# Mutating a nanobody against the sulfur carrier protein ThiS

A histidine sits between two arginines on a strand of Natronospirillum ThiS, offering a ring that can both pack and hydrogen-bond. The binder modelled against it was a nanobody, numbered here sequentially along the chain. All structures and binding outcomes were predictions, with no experimental measurements behind them.

Target: MSTARQTHTEQDIIKVSVQGARHRLPAGQTLSDALTELGLIGTGSQSGGVALAVNQEVVPASEWPQRTLVDGDQIQLFQAIAGG

Starting nanobody: DVQLVESGGGLVQPGGSLRLSCAASGRPVSTLVNGWFRQAPGKAREFVVAINRRGDTADAVSLEGRFTISRDNAKNTVYLQINSLRPEDTAVYYCASSPSGLISTVIDAGYVDYWGQGTLVTVSS

The two are predicted to dock like this:
Amino acid sequence: MSTARQTHTEQDIIKVSVQGARHRLPAGQTLSDALTELGLIGTGSQSGGVALAVNQEVVPASEWPQRTLVDGDQIQLFQAIAGG
Amino acid sequence: DVQLVESGGGLVQPGGSLRLSCAASGRPVSTLVNGWFRQAPGKAREFVVAINRRGDTADAVSLEGRFTISRDNAKNTVYLQINSLRPEDTAVYYCASSPSGLISTVIDAGYVDYWGQGTLVTVSS
């Protein structure tokens, strides 16, 4: 009911930053979907030990398919191995 | 294969605006992801803006939204609109493209497939 009225505006677009690049994305995407679609990780399970933080909080890879992105989210990718 | 030719650079006043053009040949820009980078004297080439085939855009957060990319498929041309120019925007601006469908290939300079020769923008102090 309430979503029908708001879907007639540009409020369906969110702005999410990744490593200093601000992306204009459709609302409702998960971390996993967005990372794959933007080409920031491979299409399979993560490889090379990539870790991720959203708004300075580490988000484990098991949670990426469940973390819905919201406007203003700041995503950082980094090495996940010991020492990094 | 793909050739990119930038134009529109020059000397501008602080606070002004400028539009750069990137004429592409060899392939339709609609089949490419496109972007703009810049290189200031003594600095590394840095990402400015990008657009994928669907029209989704990305811009460098550090540039505070002053840079906008657009595309005219009929003219096979990509544009960079620069607003509120500052002396630190002085740089050579490069058009970039990739046949990939992934916008990341024109955000990281190391993955760019095609570069233009660059156009110099000088913002007076």

Initially, the binder's T57, D59 and V61 made backbone hydrogen bonds with target R24, R22 and G20, while CDR3 lay against target L38 and G39 at the end of a helix.

## Round 1: A58S

Binder A58, in CDR2, packed against that histidine, target H23. With A58S, interaction with the target was predicted to be favoured. Serine kept the packing and hydrogen-bonded to H23, probably because it adds a hydroxyl with little bulk. This became the best design so far.

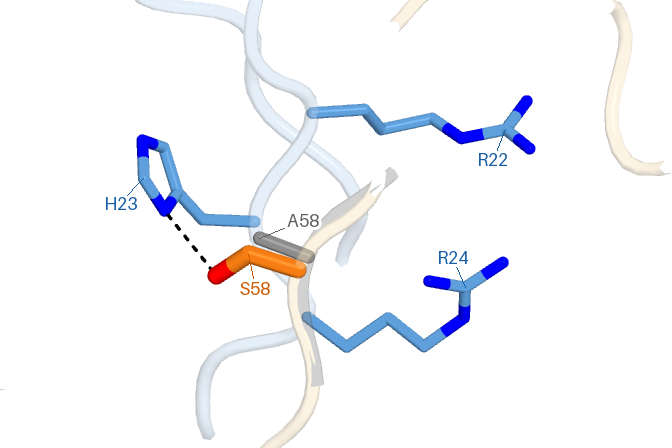
A58S beside target R22, H23 and R24, with the old side chain gray, the new one orange and target residues blue. Dashes in these pictures mark polar contacts in a single prediction; the text goes by what most predictions agree on, which may be fewer bonds.

## Round 2: T57K and S58T

Binder T57 paired with the backbone of target R24, and S58 bonded to H23. Together, these mutations sharply decreased predicted affinity, leaving no reliable pose. Lysine near arginines could be repelled, and threonine's extra methyl could crowd H23. Both were discarded.

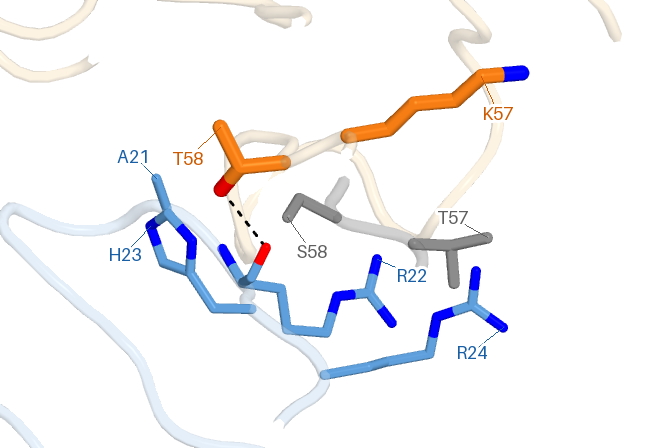
T57K and S58T with target A21 through R24.

## Round 3: G101R and S104Y

In CDR3, G101 had no lasting contact, and S104 made a backbone bond with target L38. Swapped in, the pair greatly boosted predicted binding and was kept. Y104 retained that bond, hydrogen-bonded to target H23 and packed on H23, L38 and L40, while R101 merely grazed E37. A ring bridging the strand and helix end seems the likelier cause, though neither mutation was tested alone.

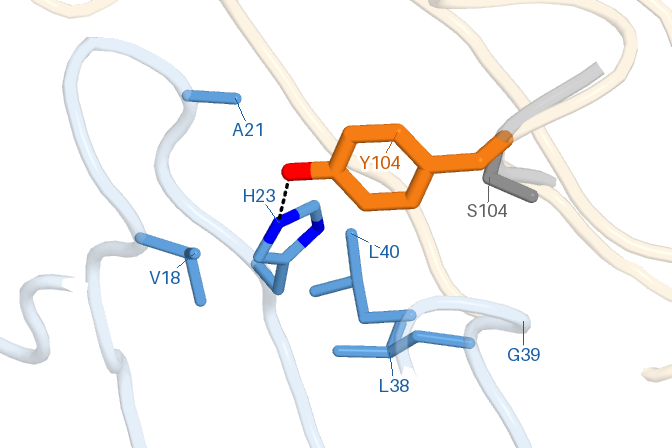
S104Y among target H23, L38, L40 and their neighbours.

## Round 4: V33P and S58A

Binder V33, in CDR1, made no steady contact, whereas S58 bonded to target H23. The computed verdict was a badly impaired binder, so neither mutation stayed. A58 still packed on H23 but lost the bond. The pose shifted: binder I107 gained packing on target A21, but Y104 lost H23 and its backbone bond to L38. Proline, still out of contact, may have distorted CDR1.

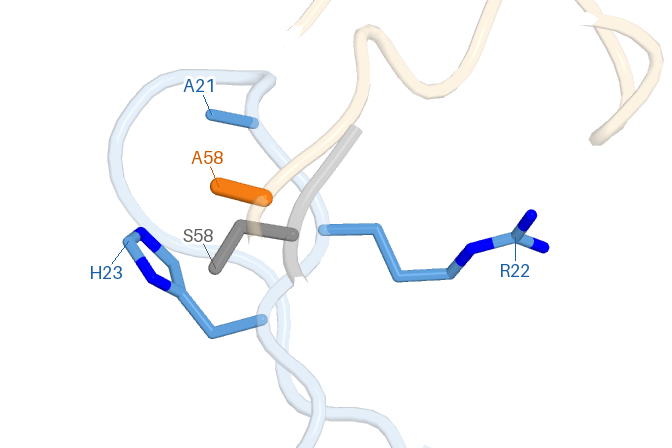
S58A next to target A21, R22 and H23.

## Round 5: R54H

Binder R54, in CDR2, formed a salt bridge with target E37. Essentially no effect on affinity was predicted for R54H, and it was not adopted. Histidine made no persistent contact, suggesting that the bridge was worth little, as is common for exposed charge pairs.

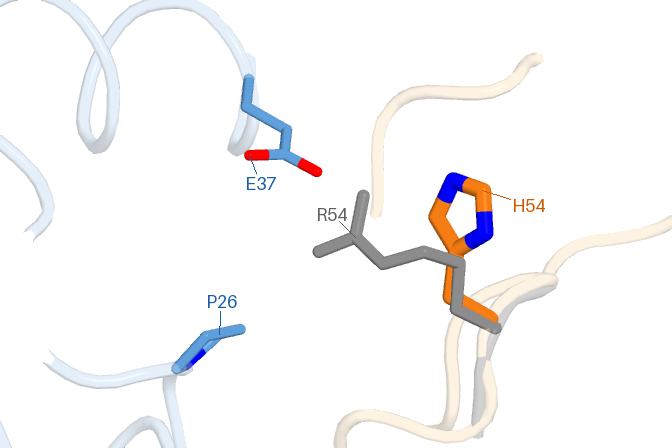
R54H with target P26 and E37.

## Round 6: T57N and S58G

Binder T57 and S58 held target R24's backbone and H23, respectively. Under this variant, modelled interaction was strongly disfavoured, and no dependable pose emerged. Glycine removes the hydroxyl, and both replacements may loosen the strand pairing. Neither was kept.

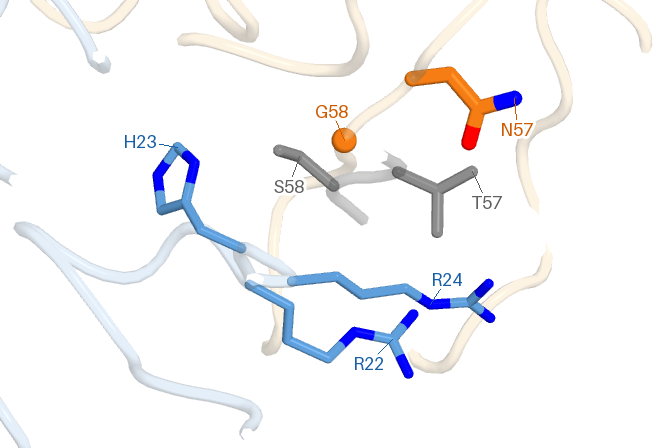
T57N and S58G opposite target R22, H23 and R24.

## Round 7: R54H and L102F

Binder R54 still bridged to target E37, and L102 in CDR3 packed on G39. The pair increased predicted affinity and was carried forward. H54 again lacked steady contacts, while F102 covered both target L38 and G39. Since R54H alone was neutral, phenylalanine probably supplied the gain, its flat ring suiting the surface a glycine leaves open.

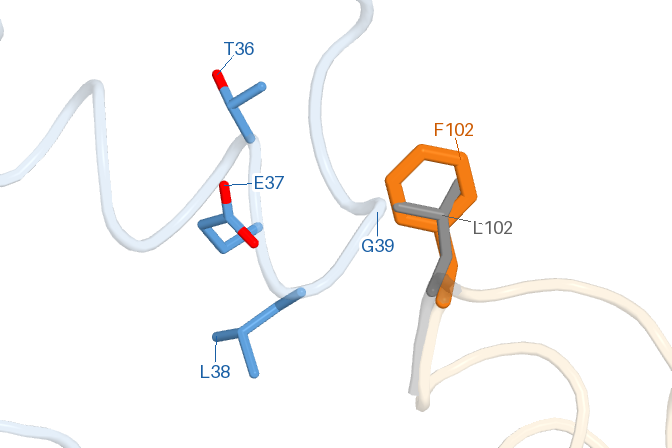
L102F against target T36 through G39.

## Round 8: D56L and I103V

Binder D56, in CDR2, only brushed target R24, and I103 packed on L38. Introduced into the best design so far, these mutations improved predicted binding and were retained. L56 packed on target P26, and V103 stayed on L38. Covering proline's nonpolar ring could explain the gain, but the two effects were not separated.

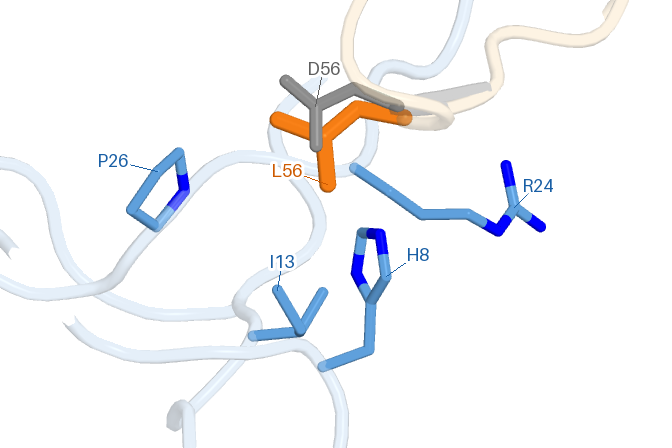
D56L near target H8, I13, R24 and P26.

## Round 9: S58E

Binder S58 packed against and hydrogen-bonded to target H23. The predicted verdict on S58E was a far weaker binder, without a trustworthy pose, so serine stayed. Despite the nearby target arginines, glutamate was probably too long, or too costly to bury.

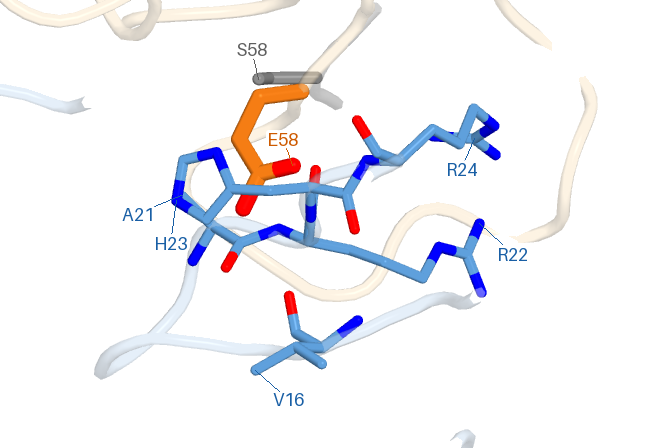
S58E laid onto the earlier design's pose, near target V16 and A21 through R24.

## Round 10: H54S and T57W

By now, binder H54 had a backbone-mediated hydrogen bond to target H8, and T57 still paired with R24. The expected effect on affinity was negligible, and the pair was left out. S54 made no steady contact. W57 kept the pairing and added packing and hydrogen bonding to R24, while binder D59 stopped packing on R22. Gains and losses may have cancelled, but position 57 evidently had room for bulk.

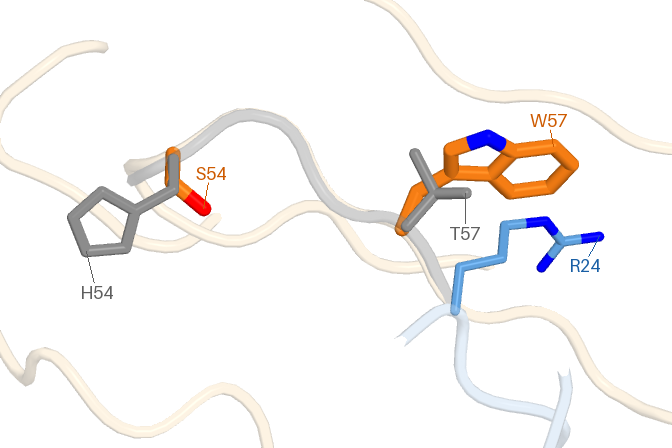
H54S and T57W with target R24.

## Round 11: T57D and S58R

Binder T57 lay along target R24's backbone, with S58 on H23. With these mutations, interaction was predicted to be heavily disfavoured, and they were dropped. No convincing pose formed. Arginine may have crowded H23 and repelled R22 and R24, although aspartate, a poor strand former, could share the blame.

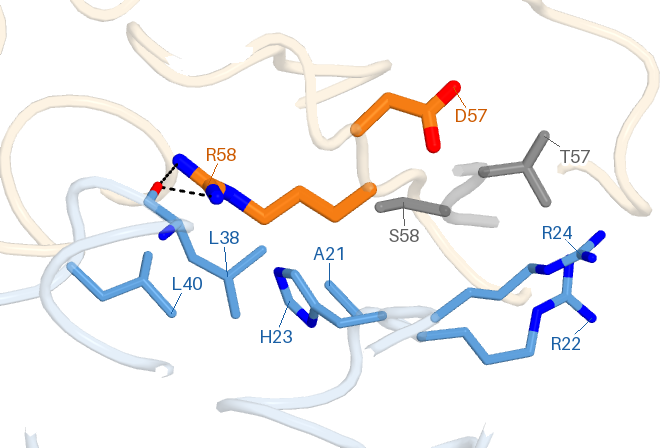
T57D and S58R with target A21 through R24, L38 and L40.

## Round 12: Y104W and I107L

Binder Y104 linked target H23, L38 and L40, while I107 in CDR3 skimmed H23. The pair cut predicted affinity steeply and was rejected. L107 still skimmed H23, but W104 packed only on G39 and L40, losing the bonds to H23 and L38. Tryptophan, wider and lacking the hydroxyl, probably could not take tyrosine's place.

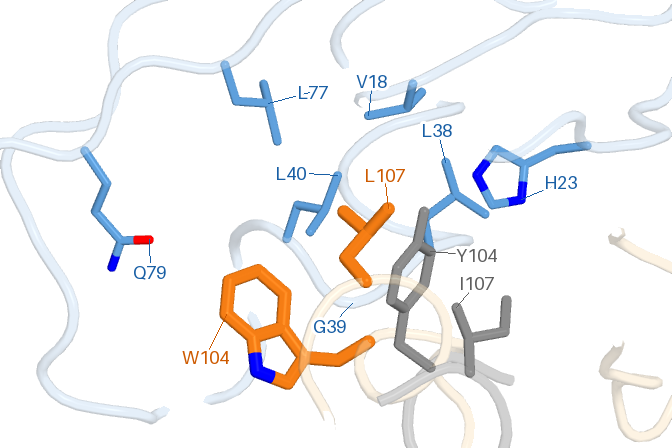
Y104W and I107L near target V18, H23, L38, G39 and L40.

## Round 13: S58Q and V103F

Binder S58 engaged target H23, and V103 rested on L38. Swapped in, these mutations severely impaired modelled binding and were discarded. The pose was too uncertain to read. Both add bulk at existing contacts, so either might have caused crowding.

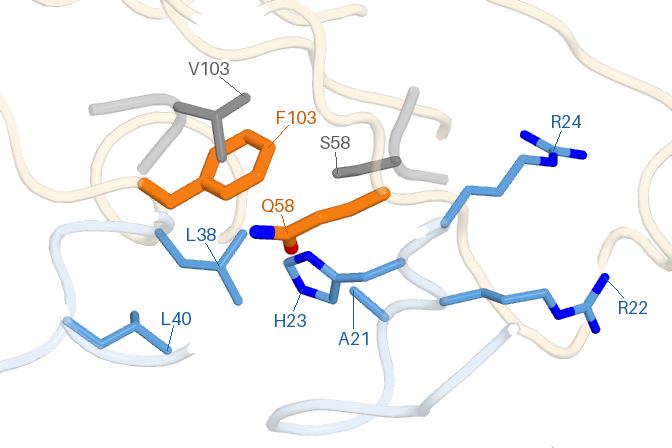
S58Q and V103F with target A21 through R24, L38 and L40.

## Round 14: L56F and S58E

Binder L56 covered target P26, and S58 bonded to H23. The computed verdict was a much poorer binder with no credible pose, and neither mutation was retained. S58E had done the same alone, so this said little about phenylalanine at 56.

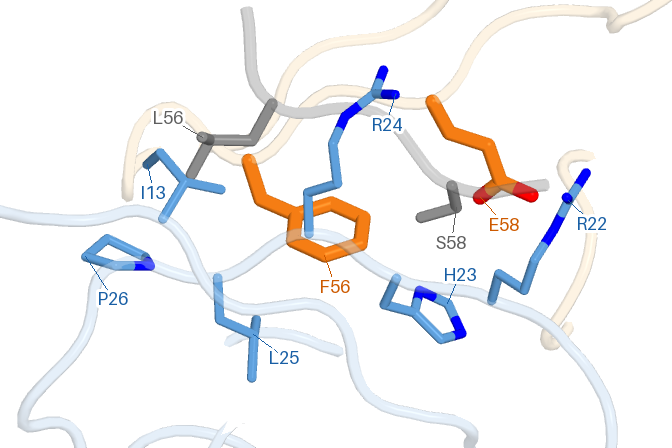
L56F and S58E along target R22 through P26, with I13.

## Round 15: D59Q and F102H

Binder D59, in CDR2, held target R22 through backbone pairing, packing and a salt bridge, while F102 covered L38 and G39. The predicted effect on affinity was highly detrimental, with no settled pose, so both were dropped. Glutamine removes the charge and histidine makes the ring more polar, and either could have mattered.

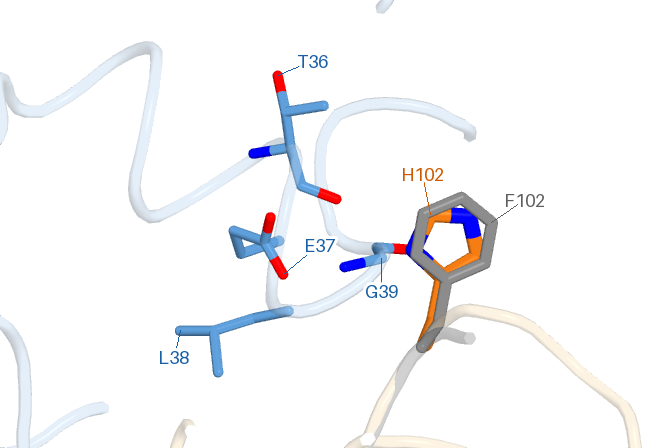
F102H beside target T36 through G39.

## Round 16: F102V and Y104A

Binder F102 lay over target L38 and G39, and Y104 spanned H23, L38 and L40. Under this variant, predicted interaction was disfavoured, and it was set aside. V102 packed on target E37, L38 and G39. A104 kept the L38 backbone bond and touched G39, but lost tyrosine's side-chain contacts. That surviving bond may explain why the setback was milder than with W104.

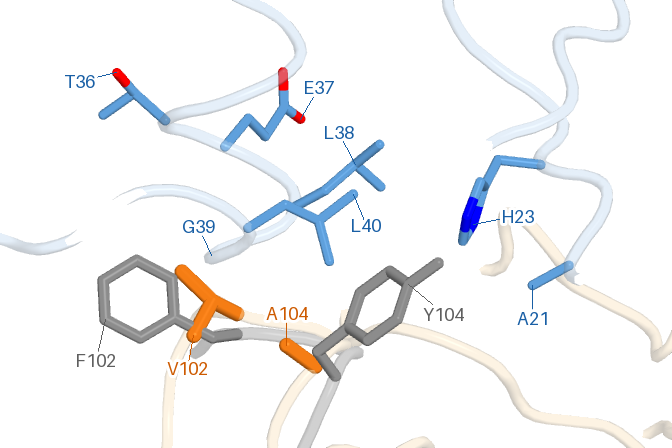
F102V and Y104A with target A21, H23 and T36 through L40.

## Round 17: T57I and D59H

Binder T57 and D59 paired with the backbones of target R24 and R22, and D59 also salt-bridged to R22. These mutations greatly decreased predicted affinity, gave no reliable pose and were not kept. As in round 15, losing the aspartate was a plausible cause, though it was never isolated.

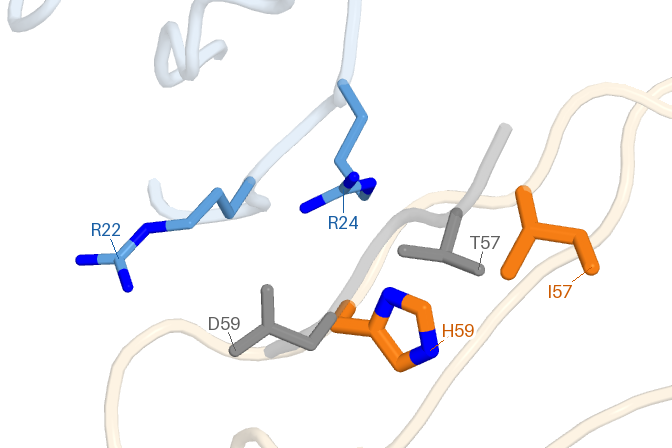
T57I and D59H opposite target R22 and R24.

## The resulting design

The best design overall came from round 8 and carried R54H, D56L, A58S, G101R, L102F, I103V and S104Y. It had a confidently modelled interface and was predicted to bind far better than the starting nanobody.

Final sequence: DVQLVESGGGLVQPGGSLRLSCAASGRPVSTLVNGWFRQAPGKAREFVVAINRHGLTSDAVSLEGRFTISRDNAKNTVYLQINSLRPEDTAVYYCASSPSRFVYTVIDAGYVDYWGQGTLVTVSS

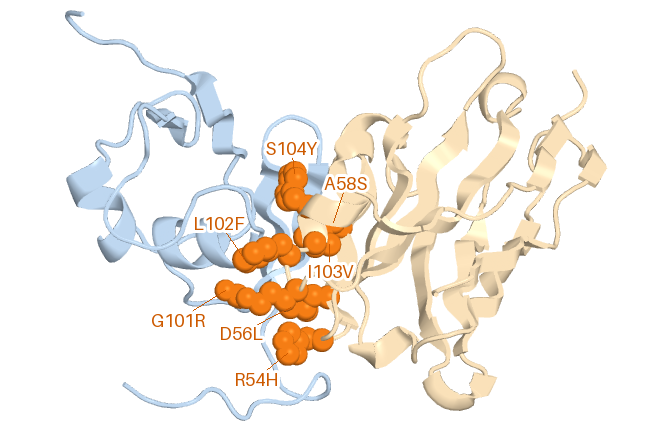
The final complex, with the target pale blue, the binder pale orange and side chains differing from the start as orange spheres.

## What ThiS wants from a binder

The predictions favoured backbone pairing from binder positions 57, 59 and 61 to target R24, R22 and G20, with target H23 held by both a small serine at 58 and a tyrosine at 104. The best design also placed aspartate at 59 against target R22, and nonpolar side chains on nonpolar patches: L56 on P26, F102 on L38 and G39, and V103 on L38. The salt bridge from binder position 54 appeared dispensable.

The models argued against glutamate at 58 most directly. Other replacements for S58, loss of D59, and tryptophan or alanine at 104 also look worth avoiding, although each was tested alongside a second mutation.